# Designing a minibinder against a HicB family antitoxin

The binder covered a surface of the type II toxin-antitoxin system HicB family antitoxin made up of a helix face, the neighbouring strands and loops, and a patch near the C-terminus. This surface mixed hydrophobic side chains with acidic ones and exposed backbone.

Target sequence: MKKYYYPAVFQPEEVGYSVWLADINGAISQGDTLEEAIENIKDVLGLYVEDAQERKSELPKASDPADIVLEKDQVVSLIEFDLVEYHNKHRGL

The starting minibinder had 73 residues: MEKTYKEILRPMFNSFKRKARIVGNLPEFEELMKELEELIEKISVDDKEGRRKILKIFEEIAEEAKEALRKRQ

In silico complex, binder last:
């Protein structure tokens, strides 16, 4: 079983949020609501986890959320991705 | 399936478009963004090679954006 924990930074926008993973370059998404942004960045993390497993490589080390420097209005939260849960969802077609 | 690659990649692309307005209008960004959009719209279910190529382009754009911002500082 494998669970991955990465801090994501959320930026409020005129509508919804921009969100990105602090430690994985290019891992950015958005949502019209906070819940949607959370779900979308979890899906993004899943793509990077899947890619790393296929390449038999490791993802970058996750930062401590407390060490992340935030700009005005930004919020950080820890995102969990459960590889076992992900595979179970996709077997159920 | 909960989401396809395309359904995950489209919000990523839209986020990059929004952020690109902040970085400024660089010609190489425009070319990469157009290539990225085309690849995302063509990606088929379980196209792992397509997914990996697209993720690498996202990483490249993010790195170039950071470099462009550093130069402007």
């Amino acid at each position: 079983m494998k669970k991955y924990y990465y801090p994501a930074v959320f930026q409020p926008e005129e509508v919804g949020y921009s969100v990105w993973l602090a430690d994985i370059n290019g891992a950015i998404s958005q949502g019209d609501t906070l819940e949607e942004a959370i779900e979308n960045i979890k899906d993004v993390l899943g793509l990077y986890v899947e890619d790393a497993q296929e390449r038999k490589s490791e993802l970058p080390k996750a930062s401590d959320p407390a060490d992340i420097v935030l700009e005005k209005d930004q919020v950080v939260s820890l995102i969990e991705f459960d590889l076992v849960e992900y595979h179970n969802k996709h077997r159920g077609l | 399936m909960e989401k396809t690659y395309k359904e995950i990649l489209r919000p990523m692309f839209n986020s990059f478009k929004r952020k690109a307005r902040i970085v400024g209008n660089l010609p190489e960004f425009e070319e990469l963004m157009k290539e990225l959009e085309e690849l995302i719209e063509k990606i088929s279910v379980d196209d792992k090679e397509g997914r990996r190529k697209i993720l690498k382009i996202f990483e490249e754009i993010a790195e170039e954006a950071k470099e462009a911002l550093r130069k402007r500082q």

All structures and binding outcomes here came from computational prediction, and none was measured. Substitutions always refer to the binder. Each candidate was built from and compared with the current lead, initially the starting design.

## Candidate 1

P11I + I22K + R52H + E63L gave a predicted gain and became the current lead. In binder helix 3, R52 had formed a salt bridge with target D51 but sat close to the like-charged target R55. H52 hydrogen bonded to and packed against both, plausibly easing repulsion. Binder K22 added a salt bridge to target E13, L63 traded a hydrogen bond with target N25 for packing, and I11 remained peripheral. No single substitution could be credited.

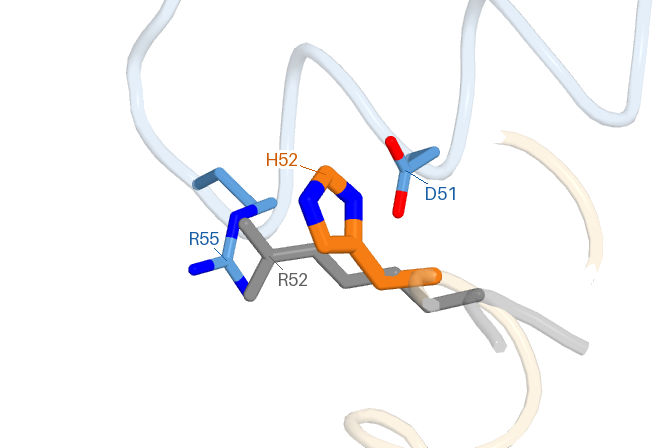
R52H beside target D51 and R55, with the old side chain gray, the new one orange and target residues blue. These views use one predicted model apiece and draw its polar contacts as dashes; only those that persist from model to model count as bonds in the text.

## Candidate 2

With L9I + K19H + F58L, the modelled interface deteriorated, so the lead stayed. In binder helix 1, I9 still met target L47, but H19 lacked the contact K19 had made with target I28. Binder Y5 also lost its hydrogen bond to target E50. Position 58 made only glancing contact before and after.

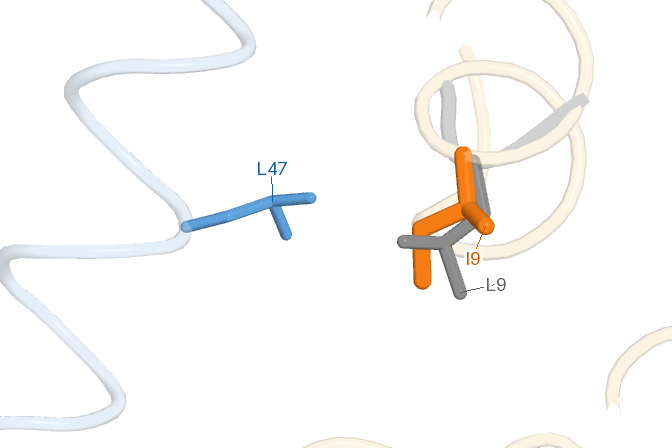
L9I shown with target L47.

## Candidate 3

K48L + H52Y + L55P was predicted to bind far more weakly and was discarded. Binder L55 had rested against target L47, Y48 and D51, whereas proline reached only Y48. The binder's new L48 and Y52 had no stable partners, giving up target E54, D51 and R55. Proline lacks a backbone NH and may also have distorted helix 3.

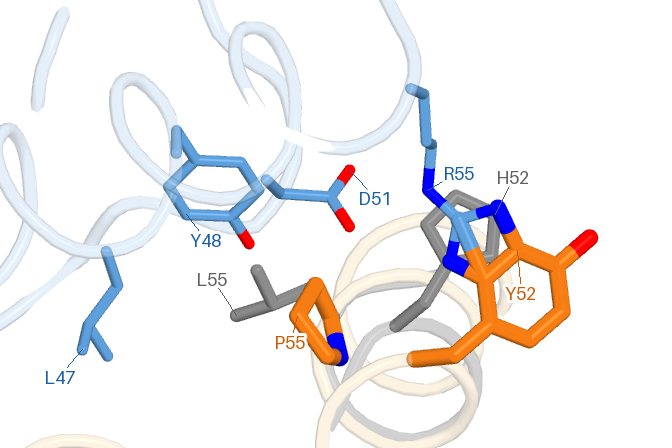
L55P and H52Y with target L47, Y48, D51 and R55.

## Candidate 4

Y5F + E59D + L63V + K66E left predicted binding about the same, and the lead was kept. Binder F5 retained target L47 but had no hydroxyl for target E50. V63 still touched target N25, while E66 lost lysine's hydrogen bond there. Binder E59 had only grazed the target, but the shorter D59 hydrogen bonded to target Y48 and the G26 backbone. Gains and losses may have cancelled.

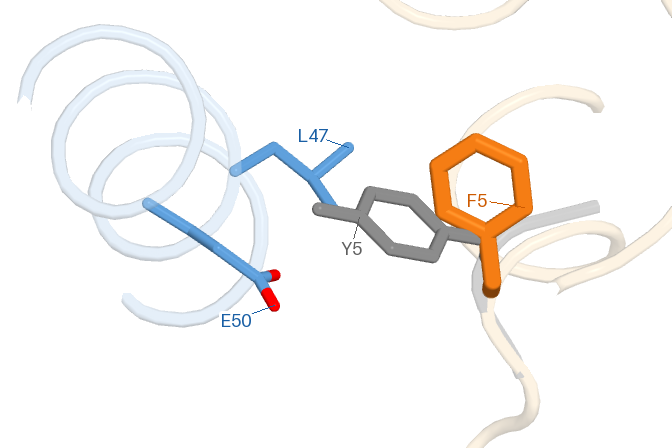
Y5F next to target L47 and E50.

## Candidate 5

A large predicted loss followed K48R + H52R + L55N + F58L, which was rejected. The binder could not be placed reliably, so its new contacts were unknown. Putting polar asparagine where binder L55 had covered target L47 and Y48 was a plausible cause, as was returning arginine to the neighbourhood of target R55.

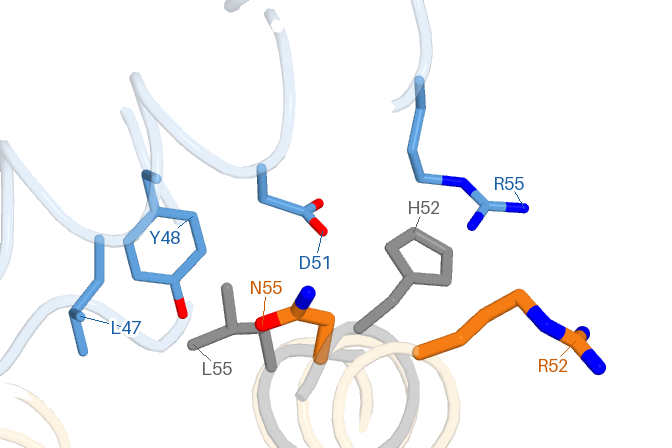
H52R and L55N laid onto the earlier design's pose, with target L47, Y48, D51 and R55.

## Candidate 6

R18L + R51G + L63M was predicted to impair binding and was not kept. Binder L18 gave up arginine's contact with target E13, and G51 erased a salt bridge to target E54, while M63 still met target N25. Nearby binder residues 48, 52 and 55 also shed contacts, perhaps because glycine loosened helix 3.

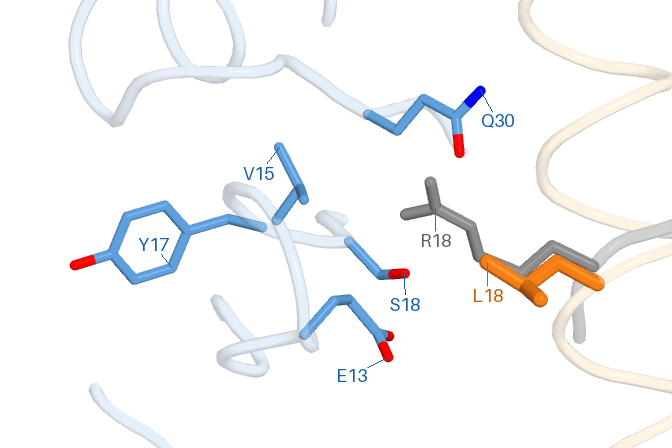
R18L among target E13, V15, Y17, S18 and Q30.

## Candidate 7

The modelled interface deteriorated sharply with I8K + R18L + L55F + E59R, leaving the lead in place. Binder I8 had lain across target D43, V44 and L47. Lysine lost V44 and brought a charge to a partly hydrophobic patch. Binder R59 approached the positive target R55, and L18 again lacked target E13. F55 kept leucine's partners, so the contacts gave little reason to blame it.

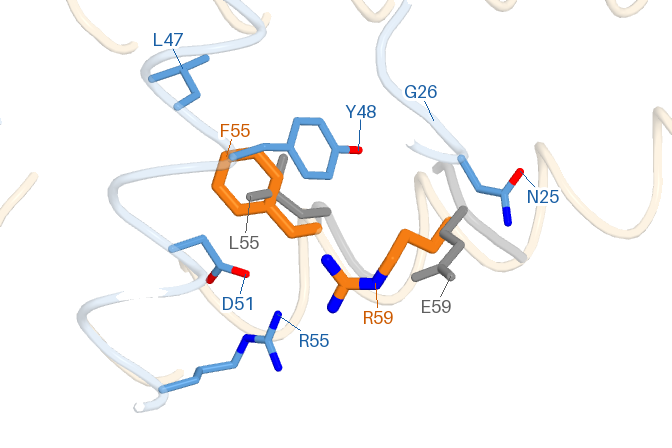
L55F and E59R with target N25, G26, L47, Y48, D51 and R55.

## Candidate 8

M12K + E59D + K71A was predicted to diminish binding greatly and was dropped, with no trustworthy binding geometry emerging. Binder M12 had sat against target V44, where burying a lysine would probably be costly. That made M12K the likeliest culprit, since E59D had appeared in a neutral candidate and binder K71 had no regular target partner.

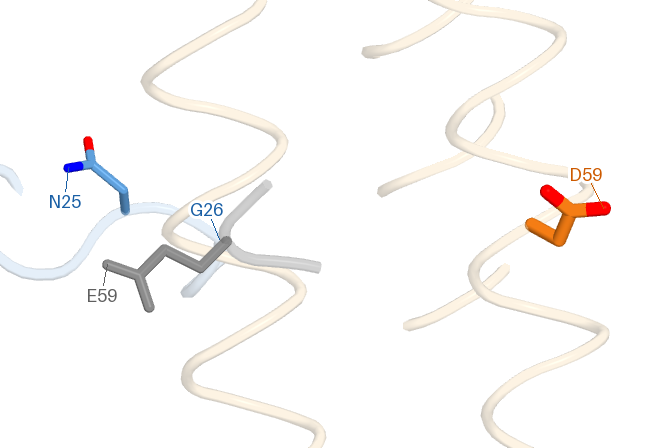
E59D laid onto the earlier design's pose, near target N25 and G26.

## Candidate 9

K48E + F58W + A62G produced a predicted loss, and the lead stood. Binder E48 still touched target E54, but now set acid against acid. G62 lost most of alanine's contact with target N25, and binder F16 came away from target I28. W58 gained packing and a backbone hydrogen bond at target G26, apparently too little to compensate.

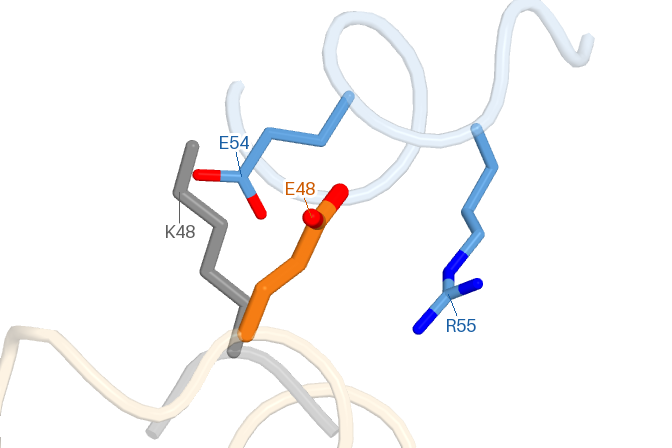
K48E alongside target E54 and R55.

## Candidate 10

E2V + L9M + N25D was predicted to bind more tightly and took over as the current lead. In the binder's N-terminal loop, E2 had only brushed target K89 and H90. V2 settled against target H90 and L93, suggesting that this patch suited a nonpolar group. Binder M9 kept target L47, and F58 moved against target G26. The binder's own residue 25 had no lasting target contact in either form.

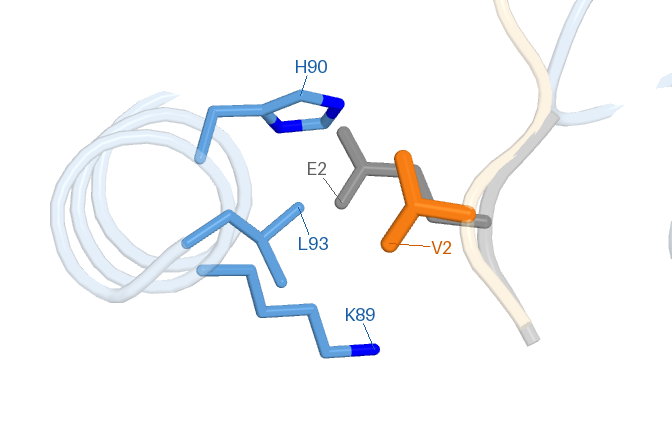
E2V with target K89, H90 and L93.

## Candidate 11

The modelled interface improved with Y5H + K19L + E59D, which became the current lead. Binder H5 preserved tyrosine's packing against target L47 and its hydrogen bond to E50. D59 exchanged contact with target N25 for hydrogen bonds to target Y48 and the G26 backbone, as in candidate 4, suggesting that the shorter acid fitted this site. Binder I11 gained target N40, although L19 only skimmed target I28.

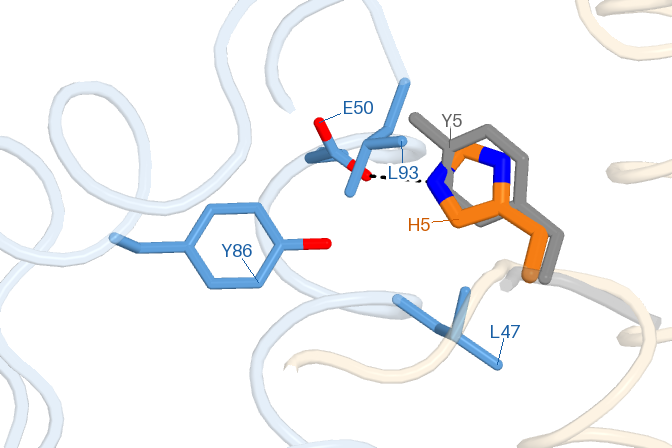
Y5H with target L47, E50, Y86 and L93.

## Candidate 12

K22R + F58P + D59R brought a large predicted loss and was set aside. Binder R22 preserved the salt bridge to target E13, but R59 replaced aspartate's hydrogen bonds with simple packing against target N25. P58 touched target G26, yet probably strained helix 3. The disturbance reached helix 1, where binder M12 shifted from target V44 to I28.

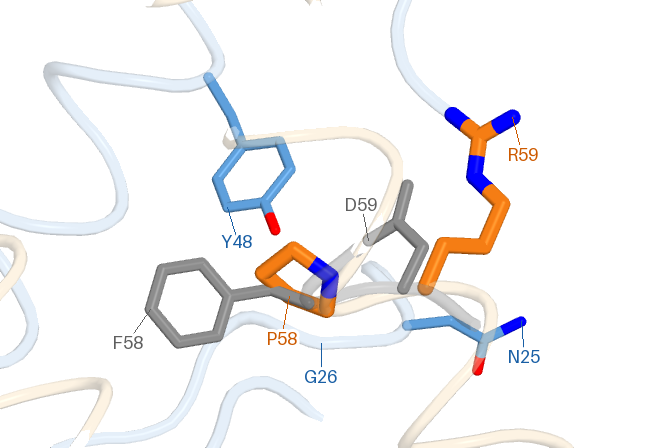
D59R and F58P near target N25, G26 and Y48.

## Candidate 13

I8R + L19S + L63I + K66M was predicted to bind more weakly, so the lead remained. Binder R8 gained a hydrogen bond to target Y86 but lost V44, as lysine had, hinting that nonpolar coverage mattered more. M66 could not reproduce the hydrogen bond to target N25, although I63 kept its contact there. S19 lost an already faint contact with target I28.

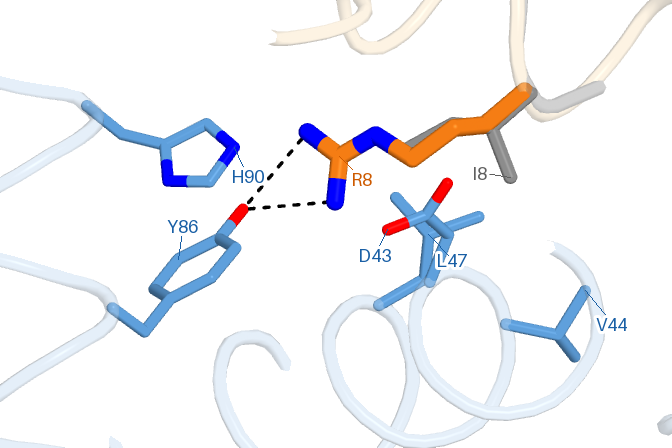
I8R with target D43, V44, L47, Y86 and H90.

## Candidate 14

Predicted binding held about level with F16V + L55I + L63H, which was not adopted. Binder I55 retained target L47, Y48 and D51, consistent with a site that accepts a similarly sized aliphatic residue. V16 largely withdrew from target G26 and I28, and H63 from target N25, so those contacts seemed dispensable here.

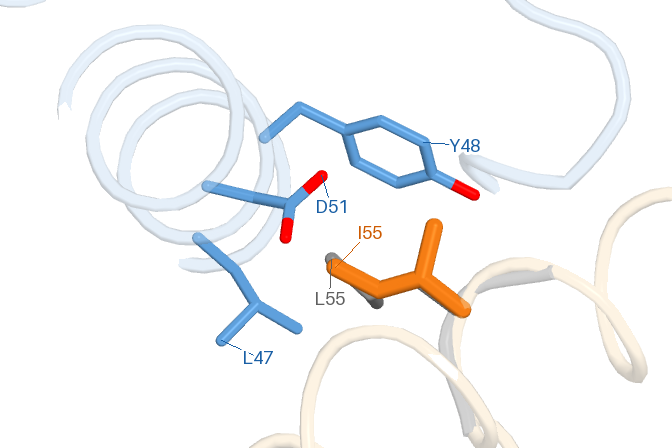
L55I against target L47, Y48 and D51.

## Candidate 15

H5V + D59F + L63H was predicted to diminish binding and was not carried forward. Binder V5 kept target L47 but lost the E50 hydrogen bond. F59 leaned on target N25 without bonding to G26 or Y48, and H63 again made little contact. Neutral candidates had already included L63H or lacked the E50 bond, which pointed tentatively to the loss of binder D59.

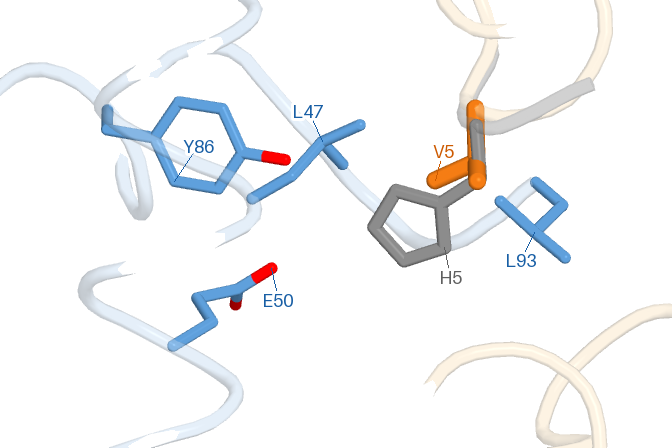
H5V beside target L47, E50, Y86 and L93.

## Candidate 16

With V2M + S15G + H52Q, the modelled interface deteriorated and the lead was retained. Binder S15 had nestled against target I28, S29 and Q30, hydrogen bonding to the strand's backbone and to Q30. Glycine, with no hydroxyl, kept only marginal contact. Binder Q52 touched target R55 but lost histidine's hydrogen bonds, and M2 exchanged target L93 for K89. Any of these could have contributed.

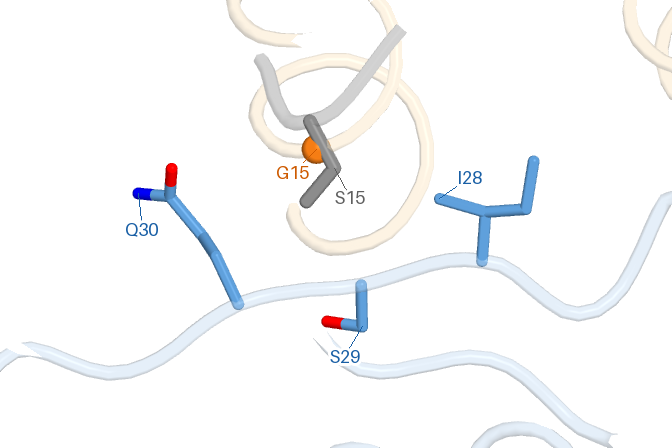
S15G beside target I28, S29 and Q30.

## Candidate 17

M9T + F16M + H52D made no clear difference to predicted binding, and the lead stayed. Binder D52 formed a salt bridge with target R55 but sat near the acidic target D51, mirroring the original arginine's conflict. T9 loosened its contact with target L47, and M16 with target G26 and I28. Binder H5 lost its bond to target E50, while L19 gained packing against target I28.

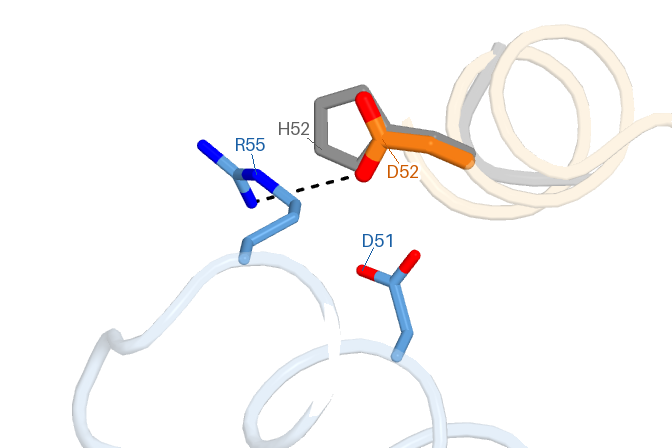
H52D with target D51 and R55.

## The final design

Candidate 11 was the overall best, combining the substitutions from candidates 1, 10 and 11. It was predicted to bind far more tightly than the starting design, with a confidently modelled interface.

Final sequence: MVKTHKEIMRIMFNSFKRLARKVGDLPEFEELMKELEELIEKISVDDKEGRHKILKIFDEIALEAKEALRKRQ

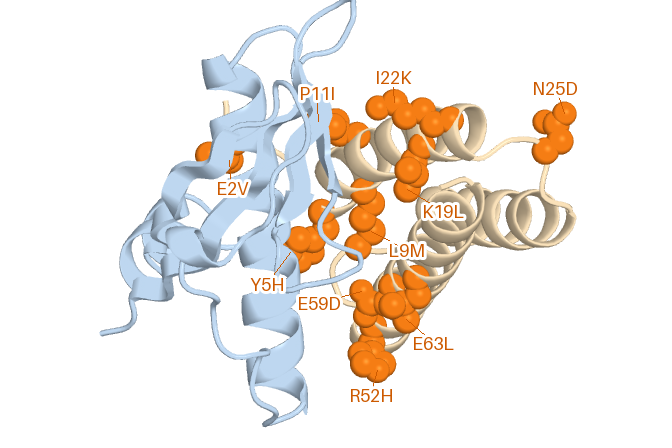
The whole final complex, with the target pale blue, the binder pale orange and side chains that differ from the start as orange spheres.

## What this target wants from a binder

Substitutions always came in groups, so these preferences are inferences. The predictions favored nonpolar coverage of target V44, L47 and Y48, supplied by binder I8, M12 and leucine or isoleucine at 55. Valine at binder position 2 extended that coverage to target H90 and L93.

Around this core, the predictions favored well-placed polar groups: binder S15 against the target strand at S29 and Q30, D59 for target G26 and Y48, and H52 between the oppositely charged target D51 and R55. Basic residues at binder positions 18 and 22 faced target E13, and those at 48 and 51 faced target E54. Binder positions 5, 9, 16 and 63 appeared more forgiving.

The changes to avoid, judging by the predicted losses, were positive charge at binder positions 8, 12 or 59, asparagine at 55, an acid at 48, and proline or glycine within the contacting helices.